# Substitutions in a minibinder against peroxiredoxin

Target, peroxiredoxin: MAFEAESGSGHRLTVDGPPDLGGRDQGPRPMEVLLEGLGTCSAVDVVYILQRGRHSVTGCEVDIEASRADTPPKVFTAIHLHFRVSGSDLKDAVVGRAVKLSAEKYCSASIMLAEACQVTHSHEVIDAGEVSHGLSP

Starting minibinder: MSDKEVIEFLSSLSKATQKAMRKELKKKAKKIEKQGGTNSKLYDFVMFQIMVLYQLLVVPNKEKVKVRFQ

Predicted structure:
Amino acid sequence: MAFEAESGSGHRLTVDGPPDLGGRDQGPRPMEVLLEGLGTCSAVDVVYILQRGRHSVTGCEVDIEASRADTPPKVFTAIHLHFRVSGSDLKDAVVGRAVKLSAEKYCSASIMLAEACQVTHSHEVIDAGEVSHGLSP
Amino acid sequence: MSDKEVIEFLSSLSKATQKAMRKELKKKAKKIEKQGGTNSKLYDFVMFQIMVLYQLLVVPNKEKVKVRFQ
């Protein structure tokens, strides 16, 4: 039950259903793709905001965990996005503000999904220069 | 019986009973299909239960995804 999606931007993505419905594990599940869209949309905002502020960003990971309703239809009831932002000289408050701005004002996916379920976020900073910040030999 | 009441009933069953019931419902659906009766309220009700049981048995209650820049 594999589907190929072709976007207006000219790119293709393979999505597959579960084996129970005839899937062959050829791509992520439909509901996983929804979370991938949320995570990438949010992460783009965070990276853009930090770069506009002239901060050194070398990486950004988002771990997304979602809960679904216990009974059908098993809609998402809660989604949590945990951002791990890497860079040099990044302050926790700066990253926290970027994440909050994405979630509350800029990320269309977060704002849209927040109408249907609880969407929460957290962050941590990975200082890529921590080893070079005067740590003694 | 309302859709909500059907969902509540099916949700209350053990996993073993849910699996067995879904298997029997699939047999019933196939029989209706062979007789050309798929445009019927009975068939729609059988298919509804099959899909509810699919969600109860196969769809996880939690999802995890990781995305990465660079």

No binding was measured for this work, and every structure and outcome described is a computed prediction.

## The binder's strand and its flanks

Step 1 put glutamine in place of Ser11, which had rested on the target's Thr71, and methionine in place of Phe69, which had lain against the target's Val47, Gly59 and Cys60. Predicted binding was improved, and this became the parent sequence. Gln11, in the first helix, hydrogen-bonded to the target's Thr71 and Asp70 backbone. Met69, just past the strand, kept the old contacts and added the target's Thr58. Either change could have supplied the gain.

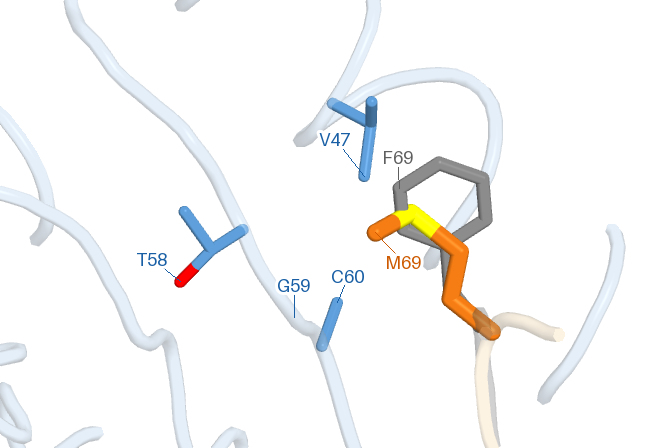
Methionine in place of Phe69 near the target's Val47, Thr58, Gly59 and Cys60, with the old side chain gray, the new one orange and target residues blue. In every panel, a dashed line is a polar contact in that particular model; some don't hold up in repeat predictions, and the text doesn't count them.

Step 2 tried alanine in place of Val65, which had nestled among the target's Glu32, Leu35, Glu36 and Ile64, and proline in place of Lys66, a salt-bridge partner of the target's Glu61 and Asp63. The modelled interaction got much weaker, and the parent sequence stood. No reliable bound arrangement emerged. Alanine offers less packing surface, and proline probably distorted the strand where it paired with the target's backbone.

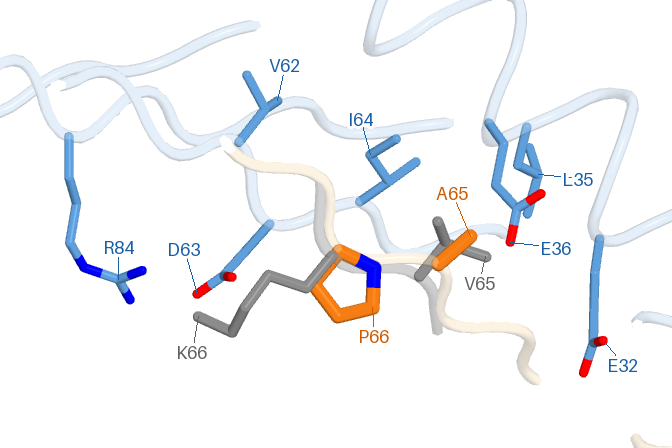
Alanine in place of Val65 and proline in place of Lys66, near the target's Leu35, Asp63 and Ile64.

Step 3 placed threonine instead of Val52, a third-helix residue touching the target's Pro72, and leucine instead of Val67, which had sat against the target's Gly39, Thr40 and Val62. Predicted binding was essentially unchanged, and neither substitution was kept. Both retained the old contacts, and Leu67 also reached the target's Glu36, though Lys66 and Met69 each gave up a contact. The site apparently had room for a somewhat larger hydrocarbon.

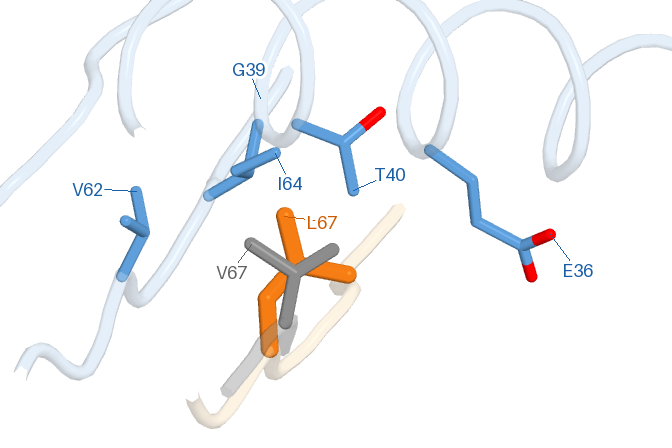
Leucine in place of Val67, near the target's Glu36, Gly39, Thr40 and Val62.

Step 4 introduced isoleucine in place of Gln11, the hydrogen-bond partner of the target's Asp70 and Thr71, and histidine in place of Val67, beside the target's Gly39, Thr40 and Val62. The pair was predicted to be severely damaging and was dropped. The binder could not be placed with confidence. Isoleucine's side chain cannot hydrogen-bond, and a polar ring may have fitted poorly where valine and leucine had packed.

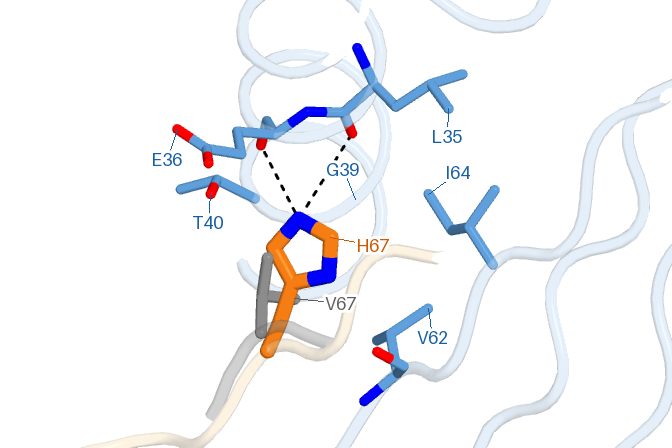
Histidine in place of Val67, near the target's Gly39, Thr40, Val62 and Ile64.

Step 5 put isoleucine in place of Asn61, a loop residue hydrogen-bonded to the target's Asp70 and Lys74, and asparagine in place of Lys62, which had only grazed the target's Ala66 and Ser67. Predicted affinity was lower, so the parent sequence remained. Ile61 kept its backbone pairing with the target's Arg68 but merely leaned on Asp70 and Lys74, while Asn62 stayed peripheral. The missing hydrogen bonds were a likely cause, along with contacts lost by neighbouring binder residues.

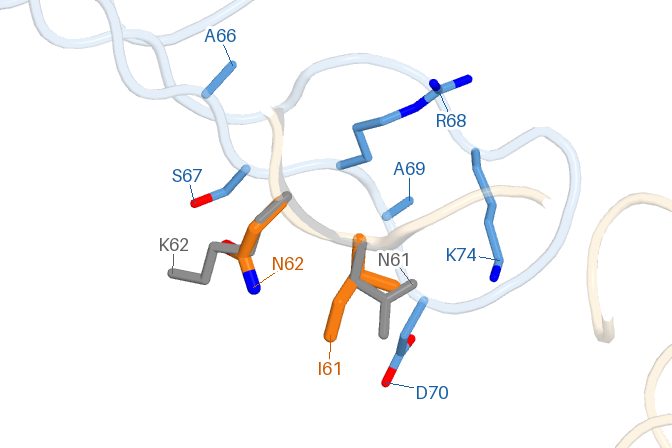
Isoleucine in place of Asn61 and asparagine in place of Lys62, near the target's Ser67, Asp70 and Lys74.

In step 6, glutamine went in place of Glu63, which had formed a salt bridge with the target's Arg68 and touched its Phe76. Alanine went in place of the binder's own Arg68, which had bridged to the target's Glu61. Predicted binding was reduced, and both were discarded. Gln63 still hydrogen-bonded to the target's arginine, but Ala68 hardly reached the target. Losing the charge pairs probably outweighed any relief of repulsion between Glu63 and the target's Glu32.

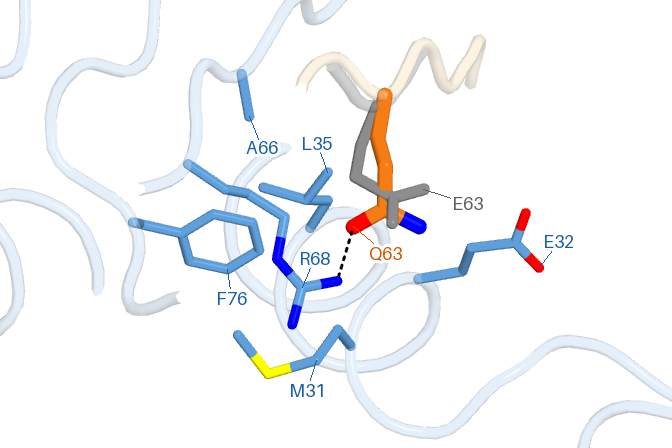
Glutamine in place of Glu63, near the target's Glu32, Arg68 and Phe76.

Step 7 tested histidine in place of Lys62, at the fringe of the target's Ala66 and Ser67, and leucine in place of Glu63, the partner of the target's Arg68. The modelled interaction got weaker, and the parent sequence was retained. His62 hydrogen-bonded to the target's Ser67, and Leu63 spread across its Met31, Glu32, Leu35, Arg68 and Phe76. That broader packing seemingly did not replace the salt bridge.

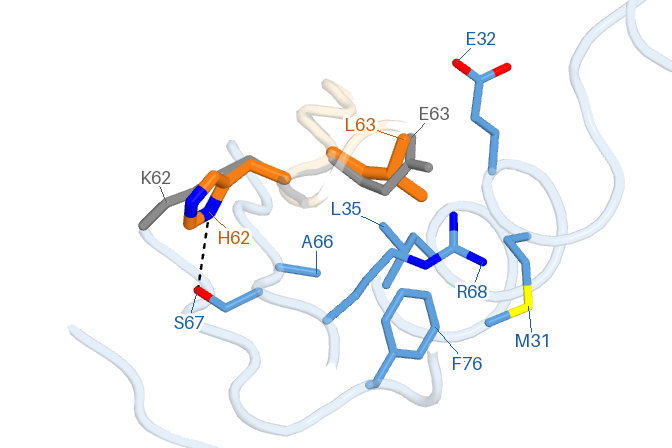
Histidine in place of Lys62 and leucine in place of Glu63, near the target's Met31, Leu35, Ser67 and Arg68.

## The binder's helices and the strand's charged face

Step 8 altered the third helix, with phenylalanine in place of Tyr54, which had covered the target's Pro18, Asp20 and Leu21, and proline in place of Leu56, which had touched the target's Pro72. Predicted affinity was far lower, and the variant was set aside. It had no dependable docked position. Proline lacks the amide hydrogen a helix needs, making it a likelier culprit than the missing hydroxyl.

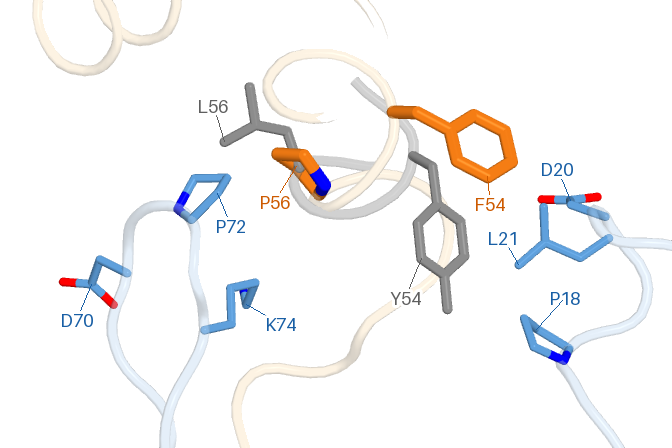
Phenylalanine in place of Tyr54 and proline in place of Leu56, near the target's Asp20, Leu21 and Pro72.

Step 9 put asparagine in place of Tyr54, over the target's Pro18, Asp20 and Leu21, and arginine in place of Lys66, opposite the target's Glu61 and Asp63. This was predicted to be advantageous and became the parent sequence. Asn54 touched only the target's Leu21, which the binder's Val58 now also reached, so the ring appeared dispensable. Arg66 kept the salt bridges and lay along Glu61. Its broad charged group may have suited the adjacent acids, although the substitutions were not separated.

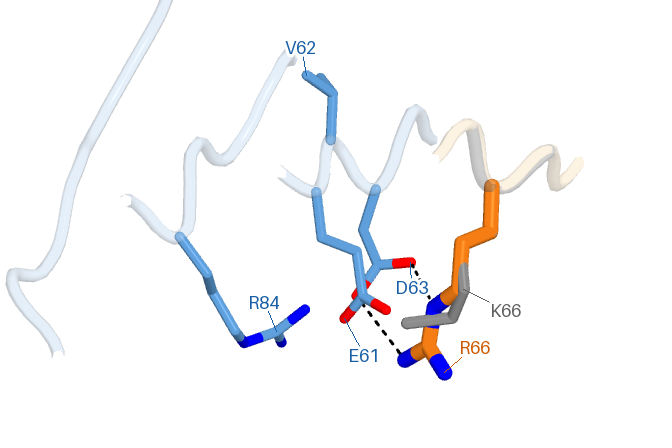
Arginine in place of Lys66, near the target's Glu61, Asp63 and Arg84.

Step 10 tried asparagine in place of Gln55, which had touched the target's Pro72 and hydrogen-bonded to its Lys74 backbone, and histidine in place of Arg66, which had bridged to the target's Glu61 and Asp63. Predicted binding was reduced, and neither was adopted. The shorter Asn55 lost the bond to the Lys74 backbone. His66, likely neutral, made only hydrogen bonds to the acids, and the binder's Arg68 also lost its salt bridge, suggesting poorer charge pairing.

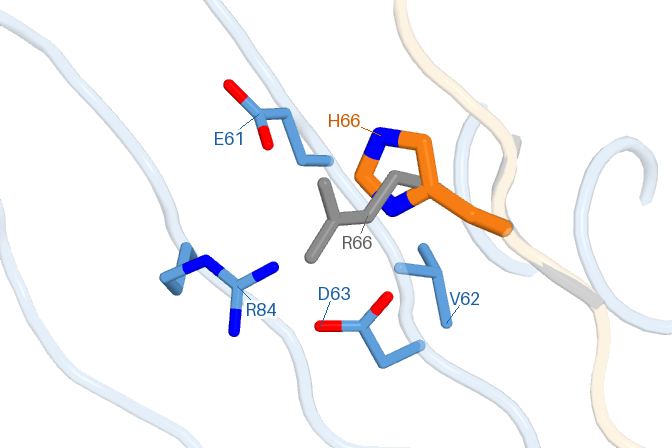
Histidine in place of Arg66, near the target's Glu61, Asp63 and Arg84.

Step 11 introduced methionine in place of Leu56, against the target's Pro72, and glutamate in place of the binder's Arg68, paired with the target's Glu61. The combination was predicted to be damaging, leaving the parent sequence as it was. Met56 still met Pro72, but Glu68 set a negative charge beside Glu61, plausibly turning attraction into repulsion. The binder's Gln11 also lost its hydrogen bond to the target's Thr71.

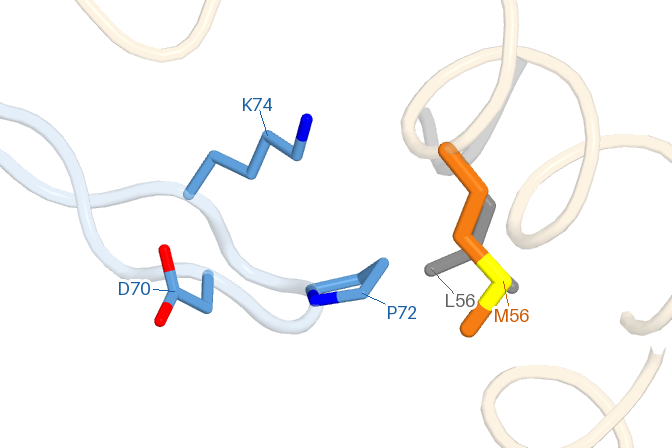
Methionine in place of Leu56, near the target's Asp70, Pro72 and Lys74.

Step 12 changed the second helix, with valine in place of Arg22, which had formed a salt bridge with the target's Asp20, and proline in place of Lys26, which had just brushed that aspartate. Predicted affinity was lower, and the pair was dropped. Neither new residue held a consistent contact with the target. The lost charge pair, a disturbed helix or both could have been responsible.

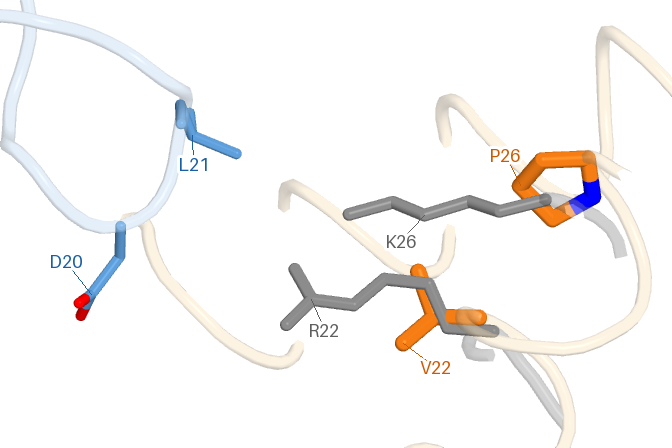
Valine in place of Arg22 and proline in place of Lys26, near the target's Asp20 and Leu21.

Step 13 put tyrosine in place of Ile7, on the target's Pro72, and glutamine in place of Met69, which had spanned the target's Val47, Thr58, Gly59 and Cys60. Predicted binding was sharply reduced, so the parent sequence stayed. Tyr7 extended to the target's Pro73, while Gln11 lost its hydrogen bond to Thr71. Gln69 bonded to the target's Cys60 backbone but left the rest of that patch, which probably preferred a nonpolar side chain such as methionine or phenylalanine.

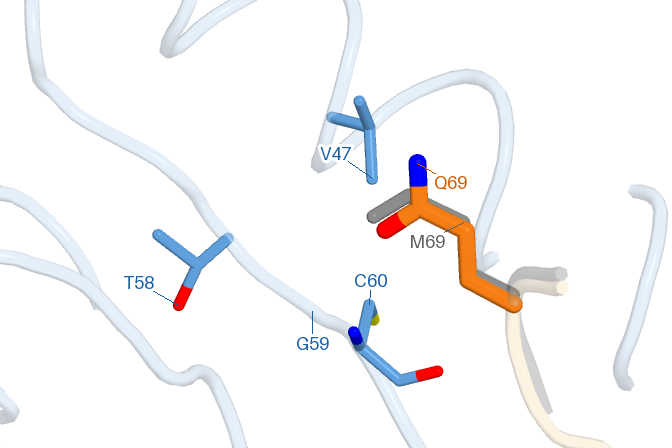
Glutamine in place of Met69, near the target's Val47, Thr58, Gly59 and Cys60.

## The target's proline loop and neighbouring surfaces

Step 14 tested asparagine in place of Val52, by then only skimming the target's Pro72, and phenylalanine in place of Gln55, which had met the target's Pro72 and Lys74. The modelled interaction got stronger, and both entered the parent sequence. Asn52 settled against Pro72. Phe55 gave up glutamine's side-chain hydrogen bond but covered the target's Pro72, Pro73 and Lys74. Aromatic rings often pack well on prolines, though Asn52 may have shared in the gain.

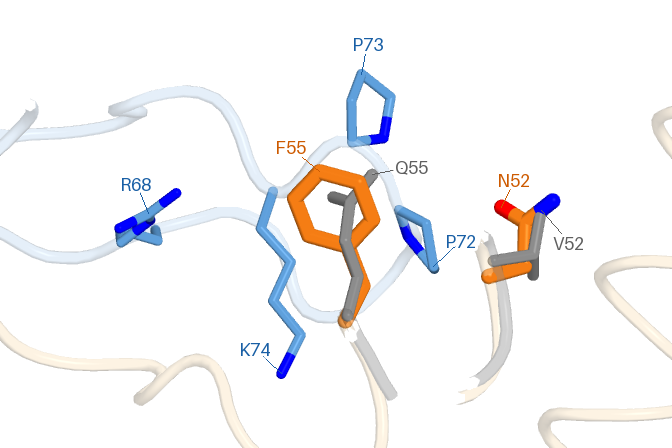
Asparagine in place of Val52 and phenylalanine in place of Gln55, near the target's Pro72, Pro73 and Lys74.

In step 15, methionine went in place of Phe55, on the target's Pro72, Pro73 and Lys74, and serine in place of Arg66, facing the target's Glu61 and Asp63. Predicted affinity was lower, and the variant was not kept. Met55 preserved the ring's contacts, whereas Ser66 offered hydrogen bonds without salt bridges, which pointed to the lost charge. The binder's Asn52 and Val65 also shed some packing.

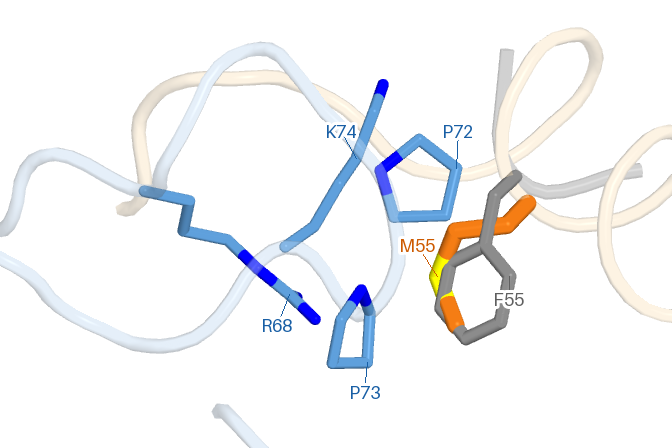
Methionine in place of Phe55, near the target's Pro72, Pro73 and Lys74.

Step 16 put serine in place of Gln11, bonded to the target's Asp70 and Thr71, and lysine in place of Arg66, paired with the target's Glu61 and Asp63. This return to starting residues was predicted to be damaging and was not adopted. Lys66 maintained the salt bridges, but Ser11 scarcely reached the target's loop. Glutamine's longer reach was therefore the more evident loss.

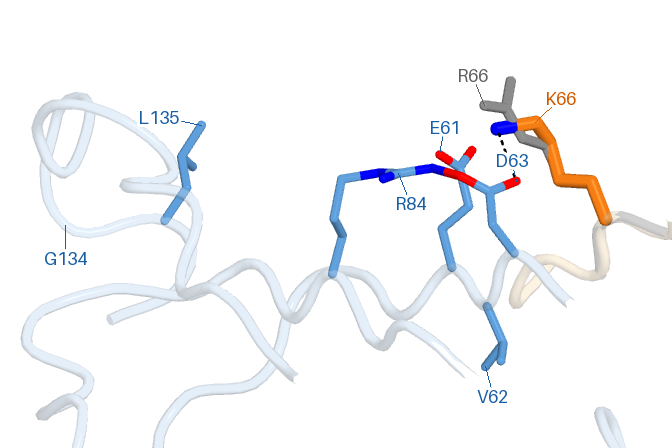
Lysine in place of Arg66, near the target's Glu61, Asp63 and Arg84.

Step 17 combined serine in place of Gln11, beside the target's Asp70 and Thr71, with tyrosine in place of Val58, which had rested on the target's Pro18, Asp20 and Leu21. The modelled interaction got weaker, and the parent sequence held. Ser11 again made no hydrogen bonds to the target, and Tyr58 missed Pro18. The binder's Arg22 traded its salt bridge for a bond to the target's Asp20 backbone, perhaps displaced by the ring, and Asn61 lost its bond to Asp70.

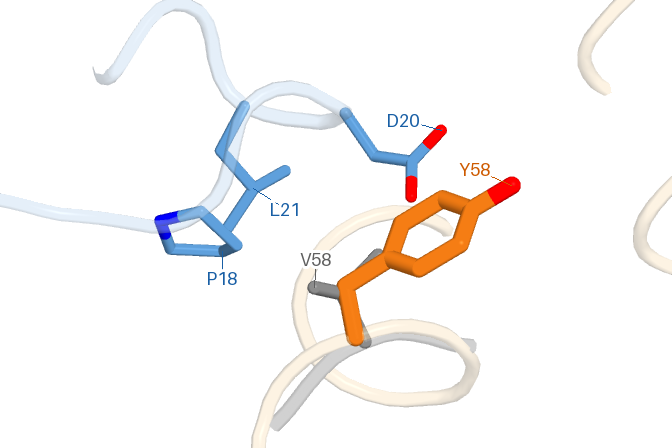
Tyrosine in place of Val58, near the target's Pro18, Asp20 and Leu21.

Step 18 tried serine in place of Asn61, hydrogen-bonded to the target's Asp70 and Lys74, and arginine in place of Val67, packed against the target's Gly39, Thr40 and Val62. Predicted binding was greatly reduced, and both were discarded. No trustworthy complex was obtained. As with histidine, a bulky polar residue at position 67 probably disrupted the strand's packing, though the shorter Ser61 could also have contributed.

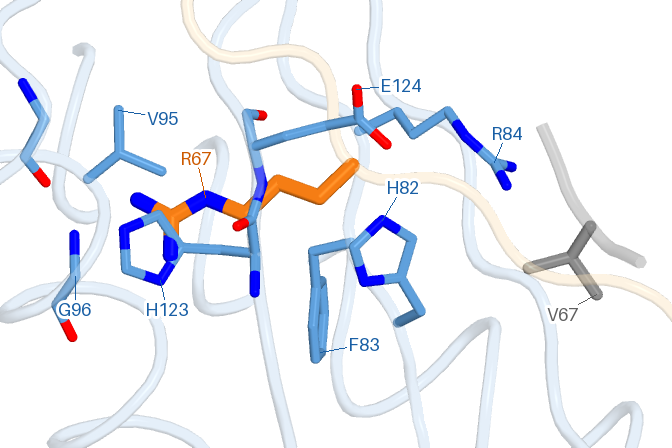
Arginine in place of Val67, with the variant laid onto the earlier design's pose and the target's His82, Phe83, Arg84 and Val95 among the residues drawn.

Step 19 introduced glutamine in place of Asn52, against the target's Pro72, and lysine in place of Phe55, across the target's Pro72, Pro73 and Lys74. Predicted affinity was lower, and the parent sequence was kept. Gln52 made only glancing contact, and Lys55 packed against Pro72 alone. Reduced coverage of the loop was a likely reason, possibly compounded by positive charge near the target's Lys74.

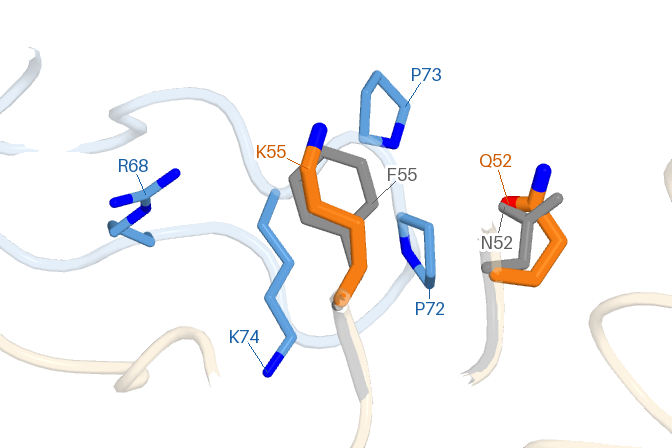
Glutamine in place of Asn52 and lysine in place of Phe55, near the target's Pro72, Pro73 and Lys74.

## The interface as a whole

The best design came from step 14 and carried Gln11, Asn52, Asn54, Phe55, Arg66 and Met69. Its predicted binding was greatly improved over the start, and its interface was modelled with confidence.

Final minibinder: MSDKEVIEFLQSLSKATQKAMRKELKKKAKKIEKQGGTNSKLYDFVMFQIMNLNFLLVVPNKEKVRVRMQ

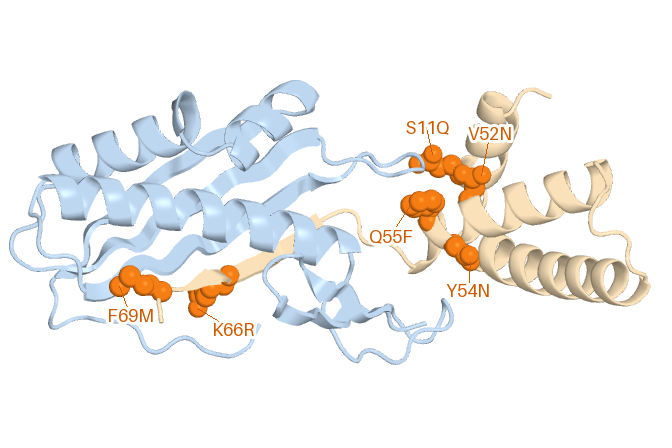
The whole final complex, with the target pale blue, the binder pale orange and side chains that differ from the start as orange spheres.

Since substitutions came in pairs, individual preferences remained inferences. The predictions favored an unbroken binder strand paired with the target's backbone from Cys60 to Arg68. On it, they favored valine at binder position 65, valine or leucine at 67, and a nonpolar residue such as methionine at the adjoining 69. They also favored complementary charges: the binder's Glu63 against the target's Arg68, positive residues at binder positions 66 and 68 against the target's Glu61 and Asp63, and the binder's Arg22 against the target's Asp20.

Along the target's loop from Asp70 to Lys74, the predictions favored hydrogen bonds from the binder's Gln11 and Asn61, with Phe55, accompanied by Asn52, covering the prolines. They weighed against proline within the binder's helices or strand, bulky polar residues at 67, a polar residue at 69, and removing or reversing the paired charges, even in exchange for more packing.